Side-chain replacements in an antibody Fv against TnpV

Target, the TnpV protein of Eubacteriales (possibly a single domain): MKNETTVRTEIHYAQVRDYQLPLLTLPQTDNHEPLGKYARMYRTYLKTQRPVLYSRMLLNGSLWPHLQDVQKTACEWLERTMTNLLDKYPAPDKERAQLLWVAHMNGLKAQAEEVVVREVVYTE

Starting Fv: VH: QVQLVQSGAEVKKPGASVKVSCKAFGYTDRSLLIHWVRQAPGQGLEWVGWIILELDMTNYAQKFQGRVTMTRDTSISTAYMELSRLRSDDTAVYYCARFRLLFWLFTKVDYWGQGTMVTVSS VL: DIQMTQSPSSVSASVGDRVTIACRASQSISKRLNWYQQRPGKAPQLLIYAASNLQSGVPSRFSGSGSGTDFTLTINSLQPEDFATYYCQQFSFMMATFGGGTKLEIK

Here is the predicted structure of the unmutated complex.
Amino acid sequence: MKNETTVRTEIHYAQVRDYQLPLLTLPQTDNHEPLGKYARMYRTYLKTQRPVLYSRMLLNGSLWPHLQDVQKTACEWLERTMTNLLDKYPAPDKERAQLLWVAHMNGLKAQAEEVVVREVVYTE
Amino acid sequence: QVQLVQSGAEVKKPGASVKVSCKAFGYTDRSLLIHWVRQAPGQGLEWVGWIILELDMTNYAQKFQGRVTMTRDTSISTAYMELSRLRSDDTAVYYCARFRLLFWLFTKVDYWGQGTMVTVSS
Amino acid sequence: DIQMTQSPSSVSASVGDRVTIACRASQSISKRLNWYQQRPGKAPQLLIYAASNLQSGVPSRFSGSGSGTDFTLTINSLQPEDFATYYCQQFSFMMATFGGGTKLEIK
């Protein structure tokens, strides 16, 4: 008999200066802690491109701690990269130009995530 | 296929500066991250810092903060390391290297340049 | 910055011996530690990553262990090609700090 799956979405934040940036996570069953976006991308990479390593880590119990470590590290890189980008390209005044502020922050976040994904997820 | 080629040996006097270059061949990666590591004669490896070429984003070891500047020219895929106010204990082979801090766990390859000897003597 | 202390600085051993090399971090780095082997005149080569995982092509006589601040590299049944210098290297905090090295010499 299949169990009914309850999907929950958790939003995690990275602190960058005076801002919090949401770090989206995939919905997950009640049986497991949710994996963050970067951990899920990395797990998919391991399953498809490094299947022997994936199986070994799964069998010896090191997979889950490793995936969580990748997520934590990717979030740390994102936070530090965003801080560096904001130093170079300061945001406009949020209260006076909210739409310009949102576009600026989204643009920098996309640039930072591209770097983080390349350094955390891609290995070839 | 990937290769890092460094500039030639240099001899400098104390108080001078040196700029070492590292050209990457075979790279198409837009987020090329290059480390600089040095090794004094008969001594161990010492991390100097890194640069992400696309972002011109740097991180320096505290020991070198204020004396090292890492720059790049993305049009020729080249990283530079400049060390100022040279002392005799800066005499070392300076390596550039490409290795991913997070992905060393799963990469079969790390790439090192051939090294650049920098000698600082009176 | 993280300080990495490696001991001993040198060791003499014979072919067939077991050697253990220690590395200590000044603060916890979890399992974010690599081991490198360097032959004279050559660039370092990755041996063990993330404390305990062998790089592809590394013989099983090499093993690594540890977490937090204390780590070890063990070489069982030394071979002639194992006489080299070994470095630990941490990769926490967006840094790549190396230990001082251990020179393994033939007795």

Numbering is sequential along each chain. Binder residues are marked VH or VL, and unmarked residues belong to the target.

The site is mostly helical. In the starting model, CDR-H1 meets E114 and R118, CDR-H2 lies against R80, N84, K88 and V115, and CDR-H3 reaches Y42, H66 and the loop residues R50 and T123. Both binder chains touch W77, and VL R32 pairs with D69 and E76.

Every structure and effect on binding described here is computed, not measured. Each candidate is built on the working design, the best so far, and compared with it.

1. VH M57→H/F103→S replaces a methionine resting on R80, T81 and N84 and a ring touching Y42, V120 and T123. It seems from the prediction that this candidate binds far less strongly than the starting design. It has no reliable pose. Lost nonpolar contact is a plausible cause, at either position or both.

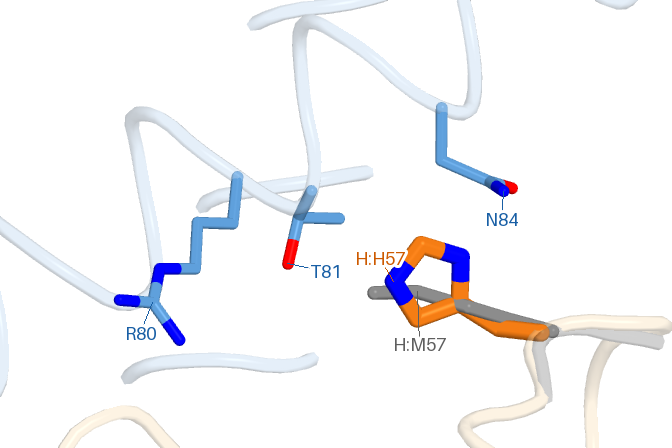
VH M57→H overlaid on the earlier pose beside R80, T81 and N84, with the old side chain gray, the new one orange and target residues blue. Dashes in these pictures mark polar contacts in a single prediction; a bond that most other predictions lack is treated as absent in the text.

2. VH L33→I/L55→Y changes one leucine on W77 and another that touches Q111 and V115 and hydrogen-bonds to K88 through its backbone. The way I see it, the pair is a large loss for predicted binding. The model cannot place the binder with confidence, so poor fit of either new shape is only a guess.

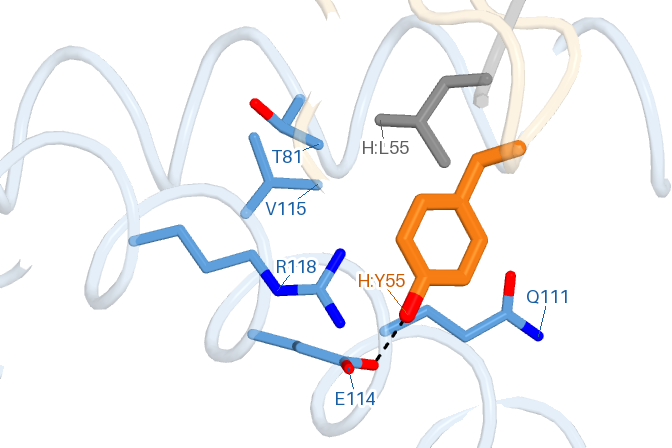
VH L55→Y with T81, Q111, E114, V115 and R118.

3. VH L55→T changes only the leucine at K88, Q111 and V115. With it, the modelled binder may well hold the target far less avidly. No dependable pose emerges, but threonine is probably too short and polar to cover the surface leucine does.

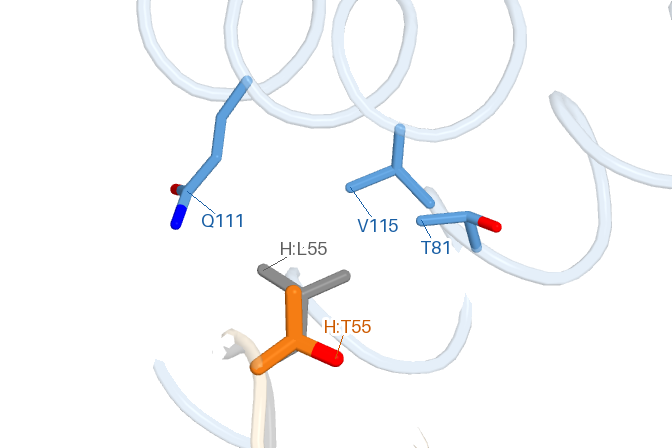
VH L55→T overlaid on the earlier pose, with T81, Q111 and V115.

4. VH S31→V/L105→G replaces a serine against R118 and a leucine with no lasting target contact. This candidate is predicted to bind more strongly and becomes the working design. Valine spans E114, V115 and R118, while glycine grazes T123. VH I52 gains V115, and VH E54 no longer sits near the like-charged E114. Better packing in CDR-H1 or a freer CDR-H3 could be responsible.

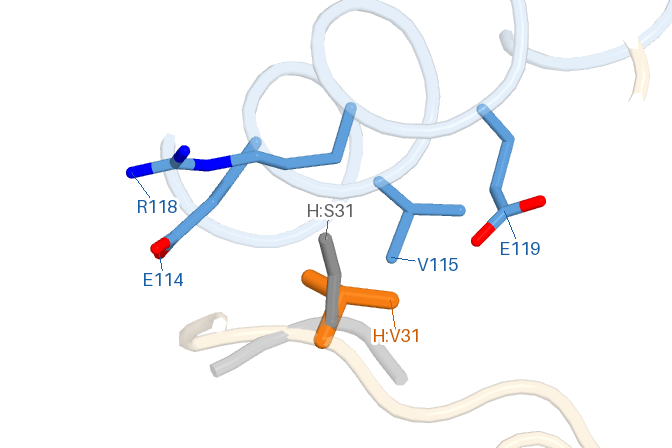
VH S31→V with E114, V115, R118 and E119.

5. VH M57→D/R98→H alters the methionine on R80, T81 and N84 and the arginine paired with E119. I read this as a loss for computed binding. Aspartate makes a salt bridge to R80 and a hydrogen bond to N84, but histidine has no stable partner. The new polar contacts apparently do not repay the lost packing and the lost bridge to E119.

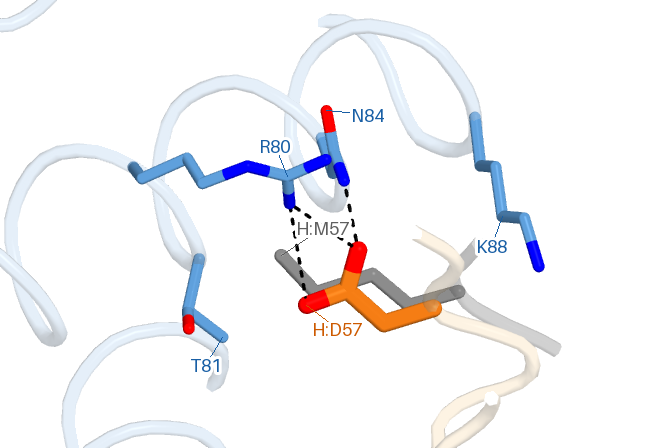
VH M57→D with R80, T81, N84 and K88.

6. VL S30→G removes a side chain that just brushes D69. With it, the binder is expected to bind less avidly. Glycine makes no lasting contact, and VH L101 comes off W77. The local contacts do not readily explain the result.

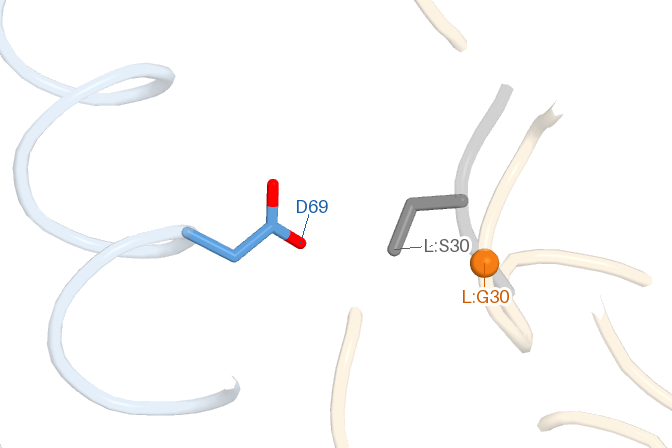
VL S30→G with D69.

7. VH L101→V shortens a leucine lying against W77. It seems that this candidate binds far less strongly in the model. Its pose is uncertain; valine may lack the reach, or its branching near the backbone may disturb CDR-H3.

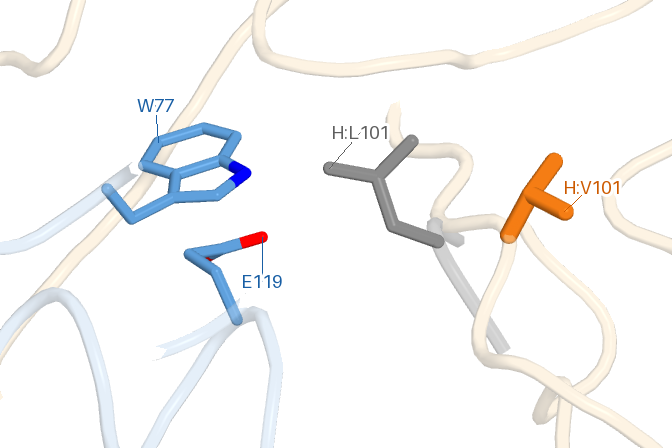
VH L101→V with W77 and E119.

8. VH L33→K/R98→Y replaces the leucine now touching W77 and E119 and the arginine bridged to E119. As I see it, this is a heavy loss for predicted binding. There is no trustworthy pose to inspect. Adding a charge at a packing position and removing one from a salt bridge could each be costly.

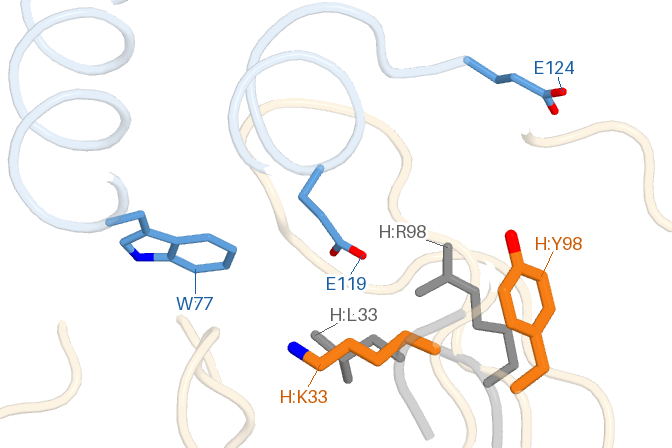
VH L33→K/R98→Y with W77, E119 and E124.

9. VH F103→R/F106→S exchanges two rings, the first now on H66 and D69 and the second on L53. With these replacements, the modelled binder may well bind more avidly, and both are carried forward. Arginine lies along Y42 and H66 and hydrogen-bonds to T123 and the V120 backbone, while serine skims T123. VL F91 gains W77 as VH L101 leaves it. Arginine's long stem and polar tip probably suit this mixed surface, though neither replacement is tested alone.

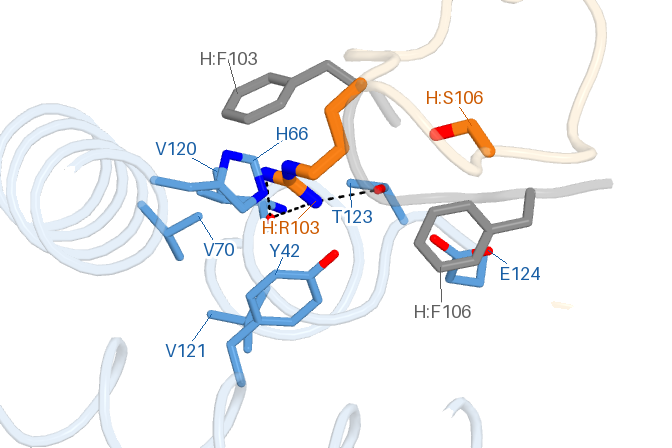
VH F103→R/F106→S with Y42, H66, V70, V120 and T123.

10. VH L55→D/G105→H changes the leucine now on L85, Q111 and V115 and a glycine whose backbone bonds to R50. The candidate is predicted to bind far less strongly than the working design. Histidine hydrogen-bonds to Y42 and H66, but aspartate finds no partner, the binder shifts, and VH R30 and VH V31 lose E114. Charge at a nonpolar patch and added bulk in the loop are both suspects.

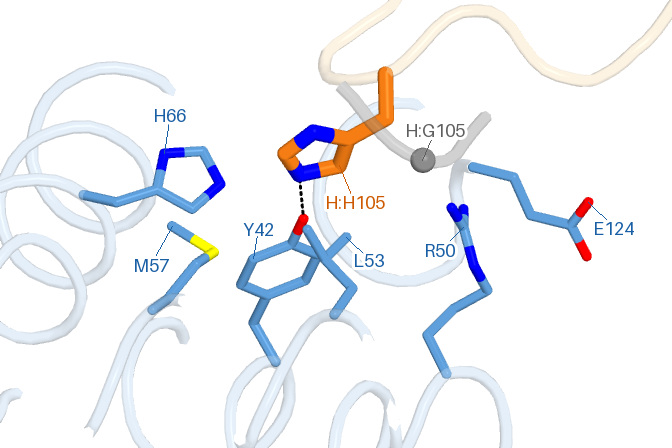
VH G105→H with target Y42, R50, L53, M57 and H66.

11. VH R30→Y replaces an arginine that pairs with E114 while lying against the like-charged R118. To my eye, this is a large loss for modelled binding. Tyrosine keeps no steady contact, and the pose moves. The salt bridge is likely worth more than any relief from repulsion.

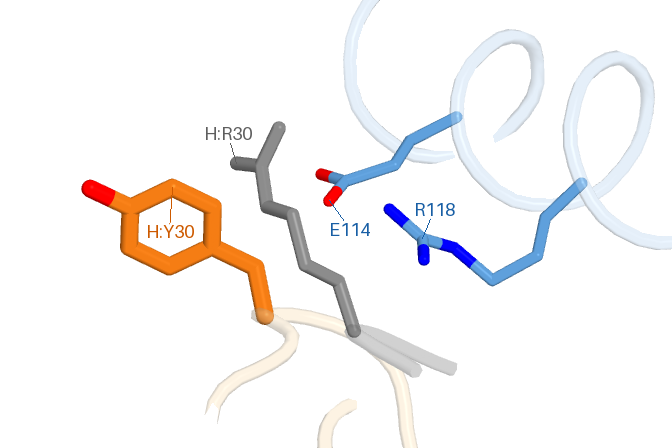
VH R30→Y with E114 and R118.

12. VH W104→P replaces a tryptophan spread over target L53, R56 and M57. With proline, the binder is predicted to bind far more avidly, and this becomes the working design. Proline touches target M57 and H66, and its backbone hydrogen-bonds to Y42. VH R103 adds a salt bridge to D69 and contact with V70, and the VH G105 backbone reaches Y45. Proline probably favors a loop shape that positions its neighbors well.

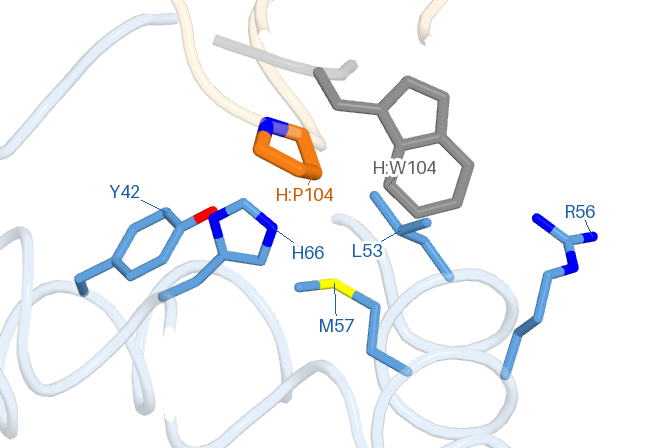
VH W104→P with target Y42, L53, R56, M57 and H66.

13. VH D29→I/G105→F alters an aspartate paired with R118 and the glycine whose backbone bonds to Y45 and R50. It seems that computed binding is far weaker. Phenylalanine settles on target L53, M57 and H66, but isoleucine holds nothing, and in the shifted pose VH V31 loses E114, V115 and E119. Either the missing charge or the bulkier loop could displace CDR-H1.

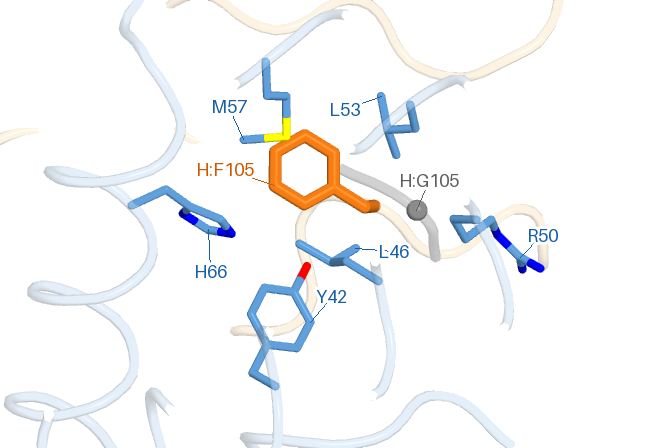
VH G105→F with target Y42, L46, R50, L53, M57 and H66.

14. VH T107→L changes a threonine joined to T123 by a hydrogen bond between backbones. The way I see it, this is a major loss for predicted binding. Leucine rests on R50 instead, and VH R100 loses its bond to the R118 backbone. Threonine may help keep the main chain aligned with the target loop.

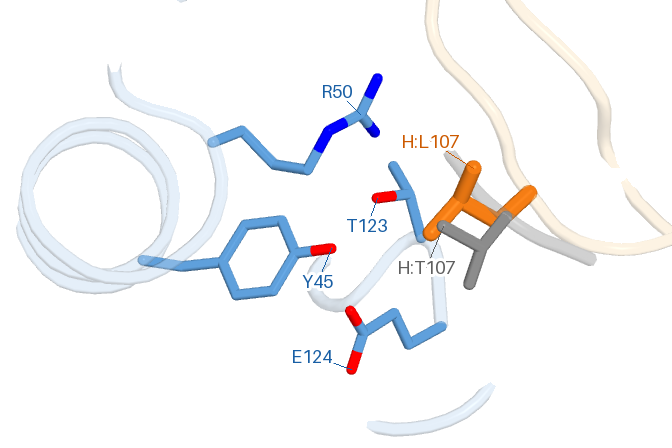
VH T107→L with Y45, R50, T123 and E124.

15. VH D29→E/L33→Y lengthens the aspartate paired with R118 and enlarges the leucine on W77 and E119. With both, the modelled binder may well bind far less avidly. Glutamate ends up near the like-charged E119, and tyrosine trades W77 for V115, which VH I52 loses. Side-chain length seems to matter even when charge is kept, although the two effects cannot be separated.

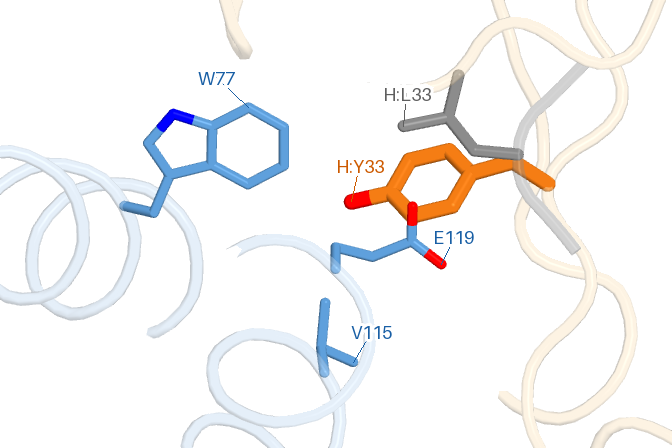
VH L33→Y with W77, V115 and E119.

16. VH P104→F/T107→N replaces the proline at target Y42, M57 and H66 and the threonine bonded to T123. This candidate is expected to bind far less strongly. Phenylalanine contacts Y42, H66 and V70, asparagine only grazes R50, and VH R103 loses Y42, V70 and V120. The ring may crowd out that arginine, and losing the T123 bond may add to the cost.

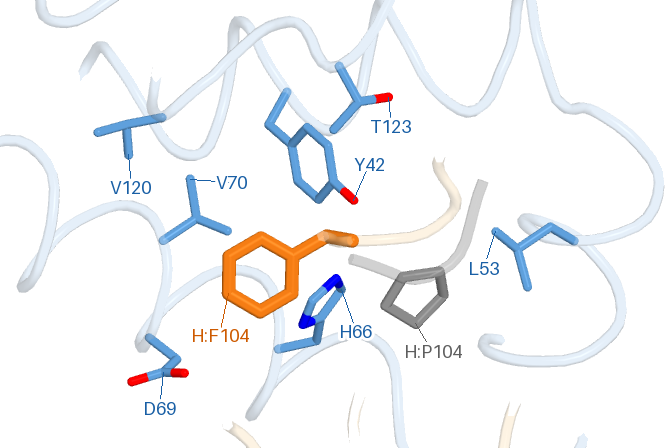
VH P104→F with Y42, H66, D69, V70, V120 and T123.

17. VH D29→W/V31→I changes the aspartate bridged to R118 and the valine amid E114, V115, R118 and E119. I take this as a large loss for computed binding. Tryptophan leans on R118 without pairing its charge, and isoleucine makes no stable contact. This stretch of CDR-H1 may need the acid, the smaller side chains, or both.

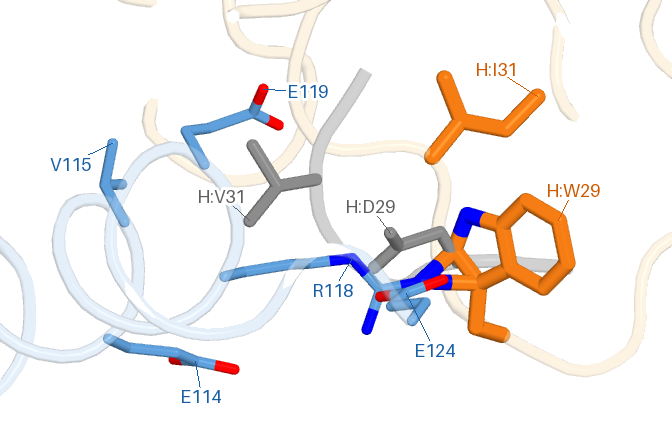
VH D29→W/V31→I with E114, V115, R118, E119 and E124.

The best design is candidate 12, which carries VH S31→V/F103→R/W104→P/L105→G/F106→S and an unchanged VL. It is predicted to bind far more strongly than the start, and its interface is modelled with confidence.

Final Fv: VH: QVQLVQSGAEVKKPGASVKVSCKAFGYTDRVLLIHWVRQAPGQGLEWVGWIILELDMTNYAQKFQGRVTMTRDTSISTAYMELSRLRSDDTAVYYCARFRLLRPGSTKVDYWGQGTMVTVSS VL: DIQMTQSPSSVSASVGDRVTIACRASQSISKRLNWYQQRPGKAPQLLIYAASNLQSGVPSRFSGSGSGTDFTLTINSLQPEDFATYYCQQFSFMMATFGGGTKLEIK

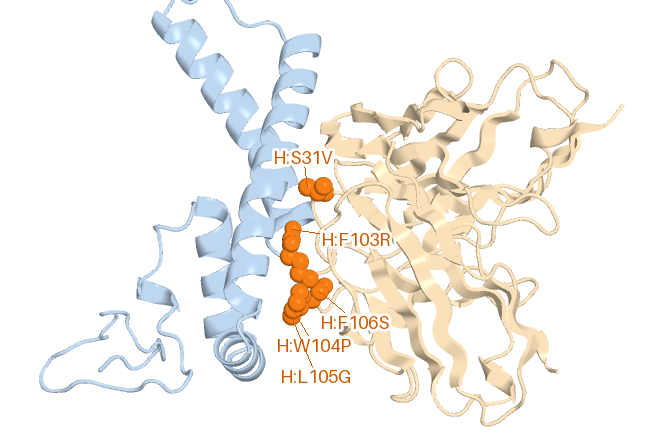
The final complex, with the target pale blue, the binder pale orange and side chains that differ from the start as orange spheres.

The predictions favor matched charges along the helix bearing E114, R118 and E119: arginine at VH 30 for E114, aspartate at VH 29 for R118, and arginines at VH 98 and VH 100 for E119. Of these, only VH R30 is tested alone. Around them, modest nonpolar side chains carry the packing, with VH V31 and VH L55 on V115, VH L33 on W77, and VH M57 across R80, T81 and N84. VL F91 and VL M94 also cover W77. Leucine at VH 101 and serine at VL 30 fare better than their smaller replacements, although neither is a contact in the final model.

In CDR-H3, the predictions favor loop shape and hydrogen bonds over aromatic bulk. That means arginine at VH 103 to reach D69 and V120, proline at VH 104 beside Y42 and H66, small residues at VH 105 and VH 106, and threonine at VH 107 against the T123 backbone.

They disfavor polar replacements for VH L55, leucine at VH 107, and candidates that break the salt bridges or put large rings at VH 104 or VH 105, though much of this evidence comes from paired replacements. A new local contact repeatedly fails to improve predicted binding when established contacts are lost along with it.